# Designing a minibinder for an arthropod heat shock protein 75 kDa

Target, heat shock protein 75 kDa, mitochondrial-like (Arthropoda; possibly one domain): IFIIITFFFVGDDSLKRSEINDLSAWIKEKLGDKVAAVTATSRLESHPCVVTVEEMAAARHFIRTQSHSVSEDRRYAILQPKFEINPKHPIIKKMYTLMGTNPVLGELLAKQLFANSMVGAGLVEDPRTLLTSMNDLLVKALEKH

Starting minibinder: SRRESREHLRFMRRMKRVFLADGDPEELRRQLRRAGRHLRRMIREDRRRGRSSRGDAEEDLAEVDEIIA

This is the structural model for those sequences.
Amino acid sequence: IFIIITFFFVGDDSLKRSEINDLSAWIKEKLGDKVAAVTATSRLESHPCVVTVEEMAAARHFIRTQSHSVSEDRRYAILQPKFEINPKHPIIKKMYTLMGTNPVLGELLAKQLFANSMVGAGLVEDPRTLLTSMNDLLVKALEKH
Amino acid sequence: SRRESREHLRFMRRMKRVFLADGDPEELRRQLRRAGRHLRRMIREDRRRGRSSRGDAEEDLAEVDEIIA
């Protein structure tokens, strides 16, 4: 009954187009000027999201060598990250639900996923900055309502 | 590769634009000089290795100078 090809098809388990549009706009609002765009992608298999920039090699070099002396706001203005989300991923589908039911937790999740993706792309000078946001997410996720 | 060098040139132009809009002119000069040194090194290495023509390398080096000026 289950076949492996069926499990890997882009199918009905994805967020719908209207849901993708709503979620993408909501994430863009929460991340603000840190991202140039939030868009959906079908190219990810097991990952919930990814960050890209147009000049990835130059951006990584900048982070390694010059970003120490540049304010955070300028770094984002220079990098212009694009945040790409996987509408089939369980975390992304849950985030869509959280928009309505627990938007504080949803916002923390979006910010953590973006930060993780920035580290994964090599666009963060000091990944220790993730520790505070990860703890905040864990505290909120473990709260009883 | 020349594609990579052209990416670095675009990145330098964006960096210049951002610093000009909201930045310290001396910091801008310092940052552009650092980026330019790396990019010149990359362009010259690609030429030495035969990955670009002398004409293309000269054109790209001139553009580095233009951005820094």
């Amino acid at each position: 009954i289950f076949i492996i090809i069926t499990f890997f098809f882009v199918g009905d388990d994805s967020l719908k187009r209207s849901e993708i549009n709503d979620l993408s706009a909501w994430i863009k609002e929460k991340l603000g000027d840190k991202v140039a765009a939030v868009t959906a992608t079908s190219r990810l298999e097991s990952h919930p999201c990814v960050v890209t920039v147009e000049e990835m090699a130059a951006a990584r070099h900048f982070i390694r060598t010059q970003s120490h002396s540049v304010s955070e706001d300028r770094r984002y203005a220079i990098l212009q990250p694009k945040f790409e989300i996987n509408p089939k991923h369980p975390i992304i589908k849950k985030m869509y639900t959280l928009m309505g039911t627990n938007p504080v937790l949803g916002e923390l999740l979006a910010k953590q996923l973006f930060a993780n993706s920035m580290v994964g792309a090599g666009l963060v000078e000091d990944p220790r900055t993730l520790l505070t946001s990860m703890n905040d997410l864990l505290v909120k996720a473990l709260e009883k309502h | 590769s020349r594609r990579e060098s052209r990416e670095h040139l675009r990145f330098m132009r964006r960096m210049k634009r951002v610093f000009l809009a909201d930045g310290d002119p001396e910091e801008l000069r310092r940052q552009l000089r650092r980026a330019g040194r790396h990019l010149r090194r990359m362009i010259r290495e690609d030429r030495r290795r035969g990955r670009s023509s002398r004409g293309d390398a000269e054109e790209d080096l001139a553009e580095v100078d233009e951005i820094i000026a």

All structures and binding effects here are model predictions, not experimental findings.

## Round 1: E7F + V18D

In binder helix 1, E7 rests against target E55, and V18 against target R74, A77 and I78. How would you describe the predicted impact of these substitutions?

Result: Strongly negative, most likely. The model finds no reliable pose. Placing a charged aspartate against nonpolar A77 and I78 is probably costly, though E7F may contribute.

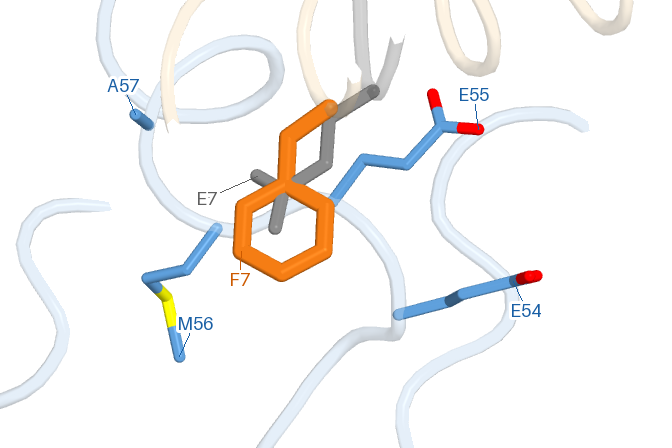
E7F near target E54, E55, M56 and A57, with the old side chain gray, the new one orange and the target blue. The close-ups each come from a single predicted structure, whose polar contacts are dashed; only those that persist from model to model count as bonds in the text.

## Round 2: D22A + H38Y

D22, in helix 1, hydrogen-bonds through its backbone to target R74. H38, in helix 2, lies against target H61. Would this pair help or hurt the modelled interaction?

Result: Help, and the variant becomes the parent sequence. A22 packs against R74 and Y38 keeps the H61 contact, while binder H8 loses target A57. Alanine's helix preference or tyrosine's larger ring could explain the gain.

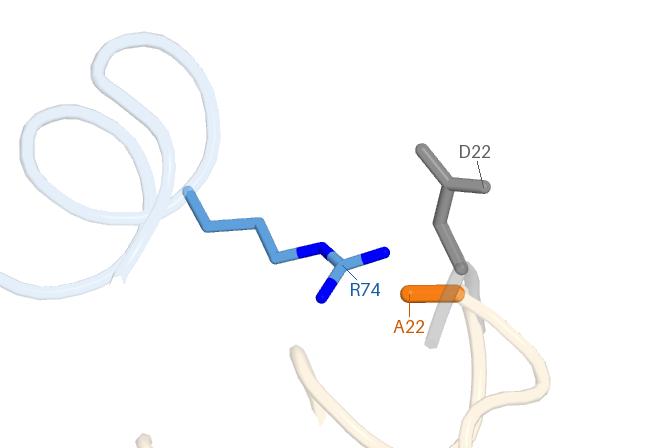
D22A beside target R74.

## Round 3: F11Y + M15H + F19W

These helix 1 residues all touch target I78. F11 also reaches target E55, A58, A59, F62 and L79; M15 meets F62; and F19 meets V70 and R74. Does the variant gain or lose predicted affinity?

Result: It loses heavily, with no dependable pose. Each substitution adds polarity or bulk, which this largely hydrophobic patch may not accommodate.

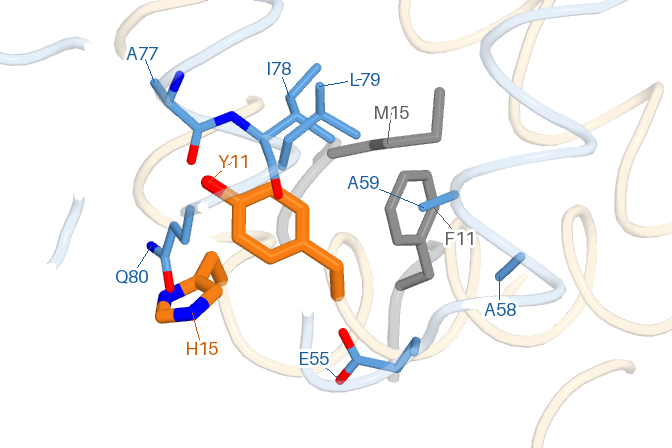
F11Y + M15H overlaid on the parent pose, with target residues including A58, A59, I78 and L79.

## Round 4: E7R + E27Q + Q31S

E7 sits against target E55. In helix 2, E27 grazes target S69 and V70, while Q31 hydrogen-bonds to target Q66 and S69. Do these substitutions favour or disfavour predicted binding?

Result: They favour it, and all are carried forward. R7 forms a salt bridge with target E55 and a hydrogen bond to the backbone of target E54. Q27 bonds to S69, and S31 holds Q66. Binder R14 gains a salt bridge to E54, while binder R10 loses its bridge to E55. Better charge matching with this acidic loop is a plausible reason, though no substitution is isolated.

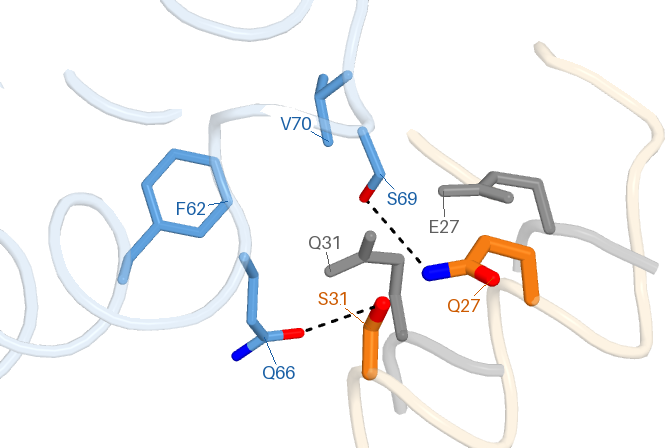
Q31S + E27Q with target F62, Q66, S69 and V70.

## Round 5: H8M + R14Y

In helix 1, H8 contacts target E55 and A58. R14 pairs with target E54, bonds to the target I78 backbone and rests on I78 and Q80. In which direction does this pair push predicted binding?

Result: Sharply downward, leaving no trustworthy pose. Tyrosine cannot reproduce arginine's salt bridge, a likely cost, although H8M may also matter.

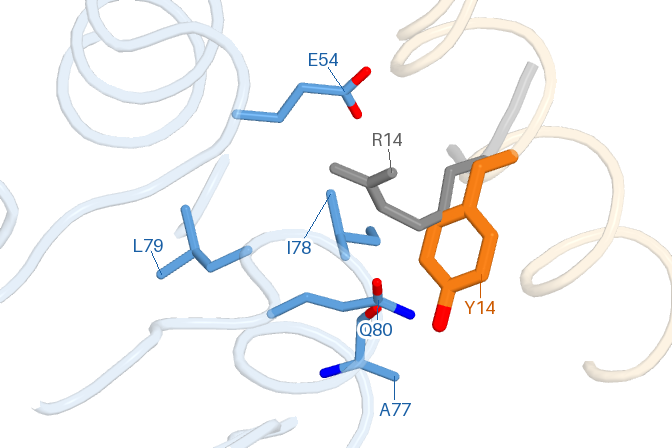
R14Y overlaid on the parent pose, near target E54, I78 and Q80.

## Round 6: E4D + S31H + R34K

E4, in helix 1, brushes target E55. In helix 2, S31 bonds to target Q66, and R34 to the target T65 backbone. Is the modelled variant a better, worse or equivalent binder?

Result: Worse. H31 bonds to Q66 and S69, and K34 packs on Q66. However, D4 puts negative charge near E55, and binder R7 loses its salt bridge and backbone bond there, which may outweigh the new contacts.

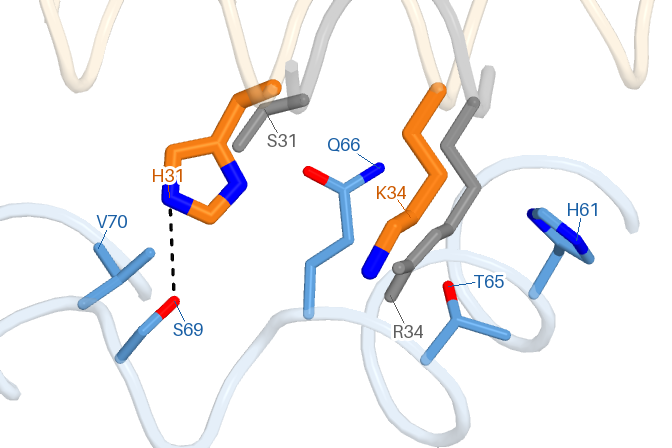
S31H + R34K with target T65, Q66, S69 and V70.

## Round 7: Q27S + R34M

Q27 hydrogen-bonds to target S69, and R34 to the target T65 backbone. What is the expected impact of replacing both?

Result: Negative, most likely. S27 makes no lasting contact, and M34 lies against target T65 and Q66. That packing apparently fails to repay the lost hydrogen bonds.

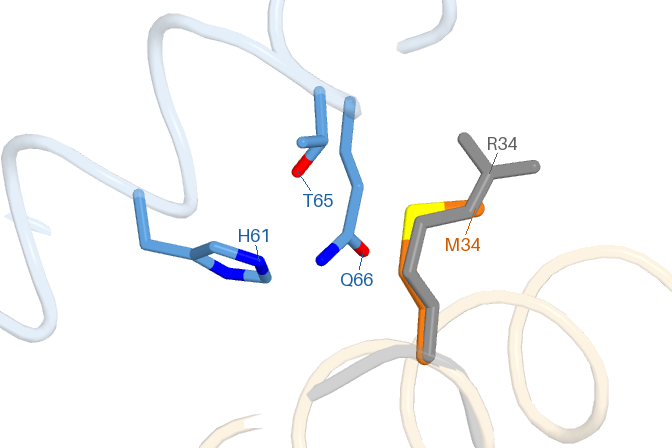
R34M with target H61, T65 and Q66.

## Round 8: E4D + A22T + M42L

E4 skims target E55, A22 packs against target R74, and M42, in helix 2, skims target A57. Would these substitutions help or hurt in the model?

Result: Hurt, severely, and no convincing pose emerges. Threonine's branched side chain may crowd R74 or strain the helix, but the other substitutions could share the blame.

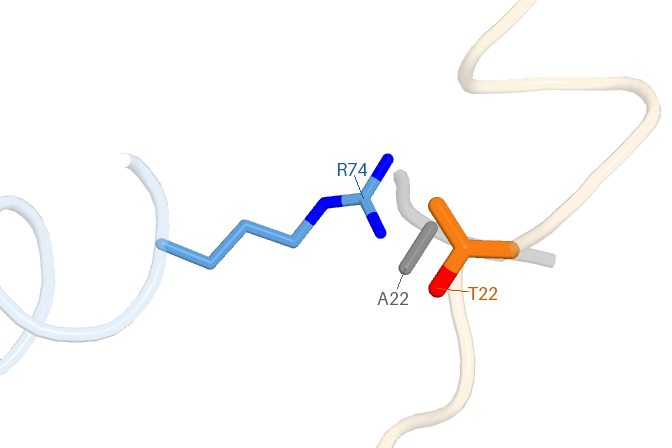
A22T overlaid on the parent pose, beside target R74.

## Round 9: E4N + R7N

E4 lies at the margin of target E55, while R7 grips both E55 and the target E54 backbone. Is affinity predicted to rise or fall?

Result: It falls a long way. N4 remains marginal, and N7 hydrogen-bonds to E55 but offers no salt bridge. Binder D24 gains a bridge to target R74, while binder Q27 loses target S69. Removing arginine's charge and reach is the likeliest cause.

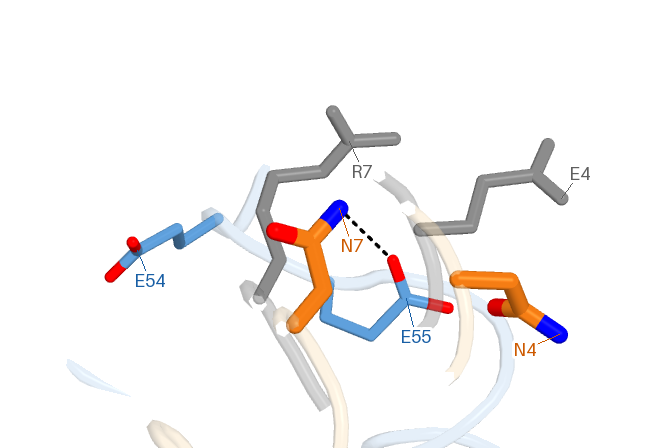
R7N + E4N with target E54 and E55.

## Round 10: A22I + A35E + Y38F

A22 meets target R74. In helix 2, A35 lightly touches target H61 and Q66, and Y38 rests on H61. Do these changes favour or disfavour modelled binding?

Result: They strongly disfavour it, and the pose becomes uncertain. As in round 8, a branched residue at position 22 accompanies the loss, suggesting limited room. The added charge at 35 and missing hydroxyl at 38 are also candidates.

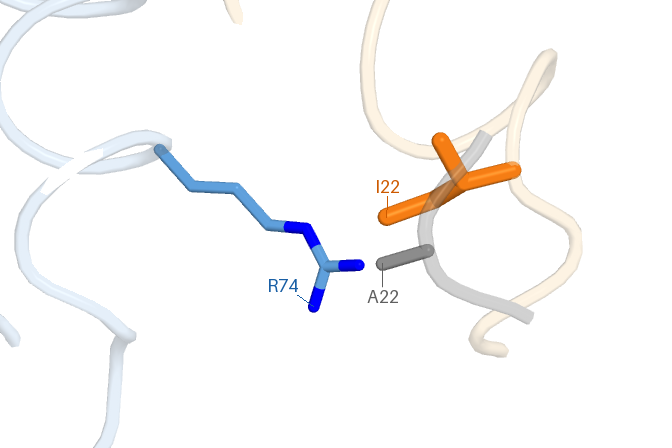
A22I overlaid on the parent pose, beside target R74.

## Round 11: R34L + A35S

R34 bonds to the target T65 backbone, and A35 grazes target H61 and Q66. Which way does this pair push predicted binding?

Result: Upward, giving a new parent sequence. L34 packs against Q66, S35 remains peripheral, and binder S31 loses its backbone bond to Q66. Leucine may fit well, but lysine and methionine also touched Q66 in losing variants, so contacts alone do not explain the gain.

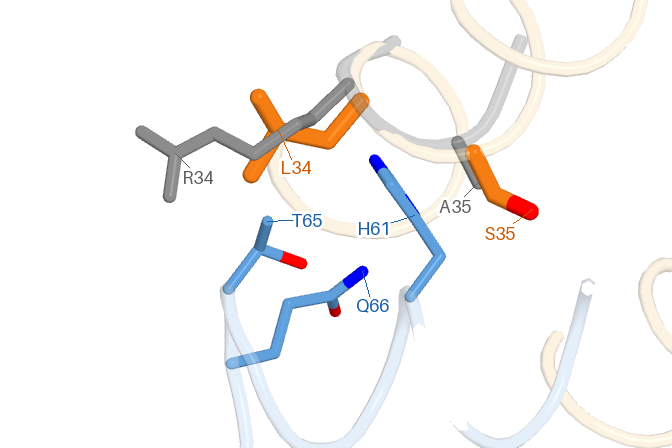
R34L + A35S with target H61, T65 and Q66.

## Round 12: R7E + R47L

R7 engages target E54 and E55; R47, in helix 2, has no stable target contact. Evaluate the prediction: better binder, worse or equivalent?

Result: Worse. E7 only rests against E55, and L47 stays unengaged. Binder R10 and R14 shift from E54 to form salt bridges with E55, apparently without making up for R7.

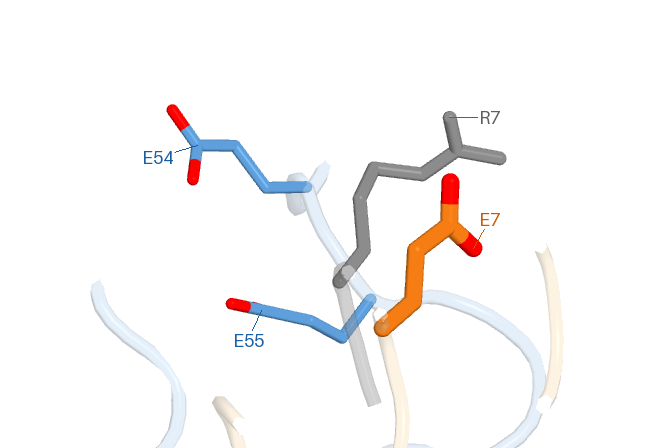
R7E with target E54 and E55.

## Round 13: R7E + I68V

R7 holds the target's acidic loop, while I68, in helix 3, has no lasting target contact. How would you describe the predicted impact?

Result: Negative, most likely. E7 touches target E55 without arginine's polar bonds, a probable cause, and V68 remains unengaged. Binder S35 gains a hydrogen bond to target Q66, to no net benefit.

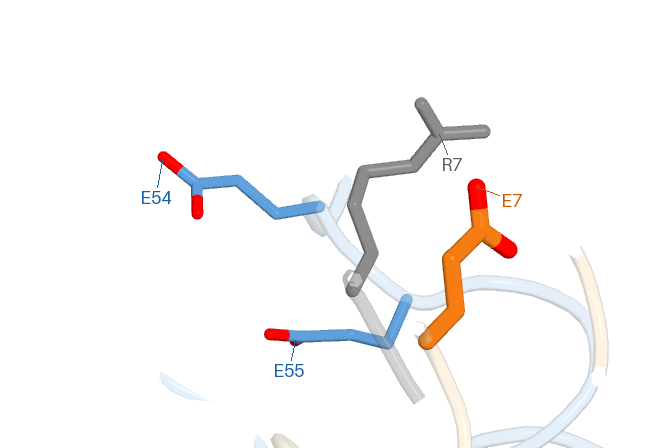
R7E beside target E54 and E55.

## Round 14: R7E + E26A

R7 is paired with target E55, and E26, in helix 2, has no persistent partner on the target. Would this combination help or hurt predicted binding?

Result: Hurt. A26 adds no contact, and binder S35 again bonds to target Q66. E7 lies against target E54 and E55, close enough to E55 to suggest repulsion.

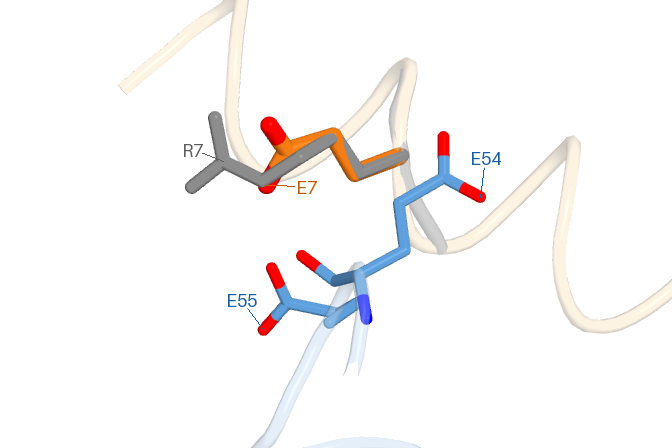
R7E near target E54 and E55.

## Round 15: R7E + R47L + S52V

Of these residues, only R7 steadily contacts the target, at E54 and E55; S52 lies in a binder loop. Does the variant gain or lose computed affinity?

Result: It loses. L47 and V52 stay unengaged, while E7 again brings like charge near E55, the probable penalty.

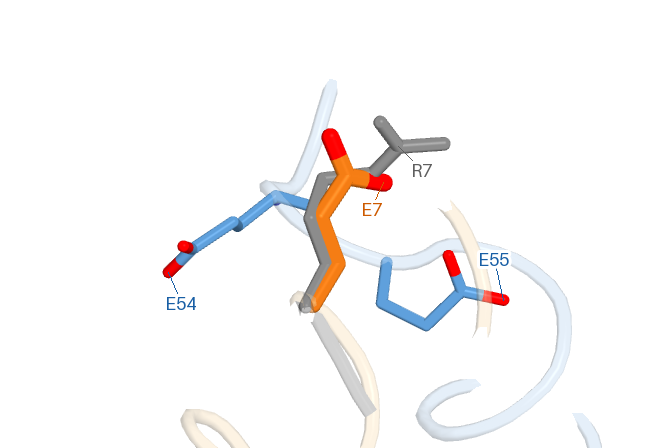
R7E alongside target E54 and E55.

## Round 16: R14I + M15K + R30K

R14 links target E54, I78 and Q80, and M15 packs against target F62 and I78. R30, in helix 2, brushes target S69. Is binding predicted to be favoured or disfavoured?

Result: Strongly disfavoured, with no credible pose. Isoleucine removes a salt bridge, and lysine at 15 brings charge to a hydrophobic patch. Either could be responsible.

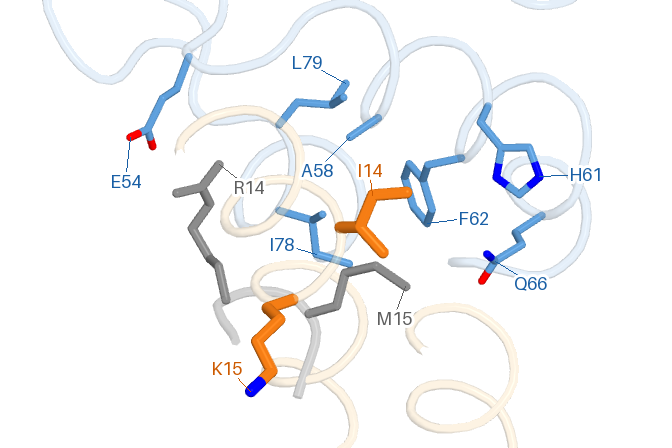
R14I + M15K overlaid on the parent pose, with target residues including E54, F62 and I78.

## Round 17: R7E + S53R

R7 bonds to target E54 and E55, while loop residue S53 has no steady target contact. In which direction does predicted binding move?

Result: Downward. R53 finds no partner, E7 merely touches E55, and binder R10 and R14 shift as in round 12. Every R7E variant loses whatever accompanies it, which points to the charge reversal.

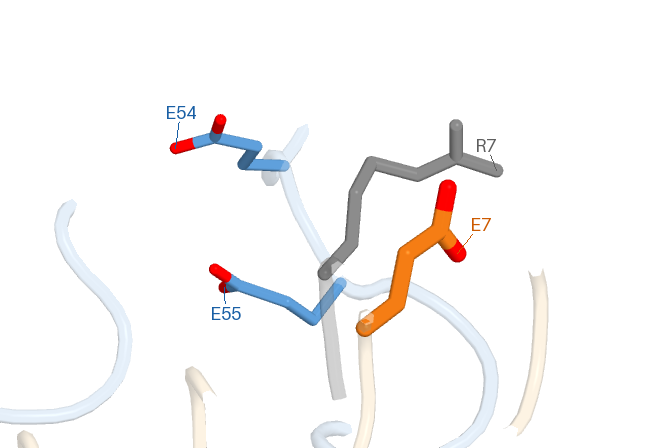
R7E next to target E54 and E55.

## What this target wants from a binder

The best design, from round 11, carries E7R + D22A + E27Q + Q31S + R34L + A35S + H38Y. It has a confidently modelled interface and is predicted to bind far better than the start.

Final sequence: SRRESRRHLRFMRRMKRVFLAAGDPEQLRRSLRLSGRYLRRMIREDRRRGRSSRGDAEEDLAEVDEIIA

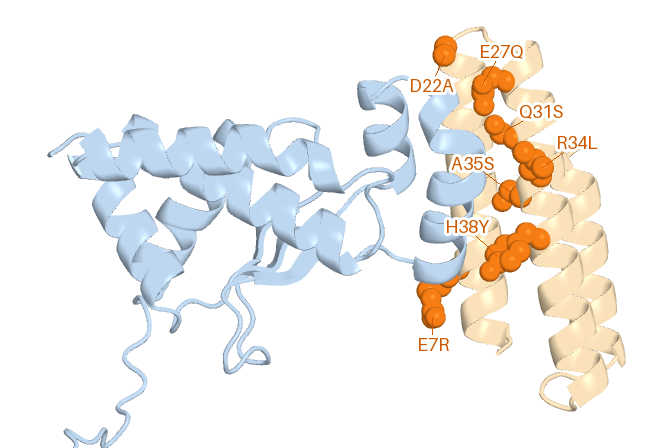
The final complex, with the target pale blue, the binder pale orange and side chains that differ from the start as orange spheres.

The predictions favour long, positive side chains facing target E54 and E55. Binder R7 has the strongest support, joined by R10 and R14, with H8 packing alongside.

They also favour a hydrophobic face on helix 1, where binder F11, M15, V18 and F19 cover target A58, A59, F62, V70, A77 and I78. Small A22 sits against target R74. On helix 2, binder S31 supplies a hydrogen bond and L34 nonpolar packing at target Q66, while aromatic Y38 meets target H61.

Avoid acidic residues near the target's acidic loop, replacing R7 or R14, polar or charged groups on the hydrophobic face, and branched side chains at binder position 22. Because substitutions always came in groups, these preferences remain inferences.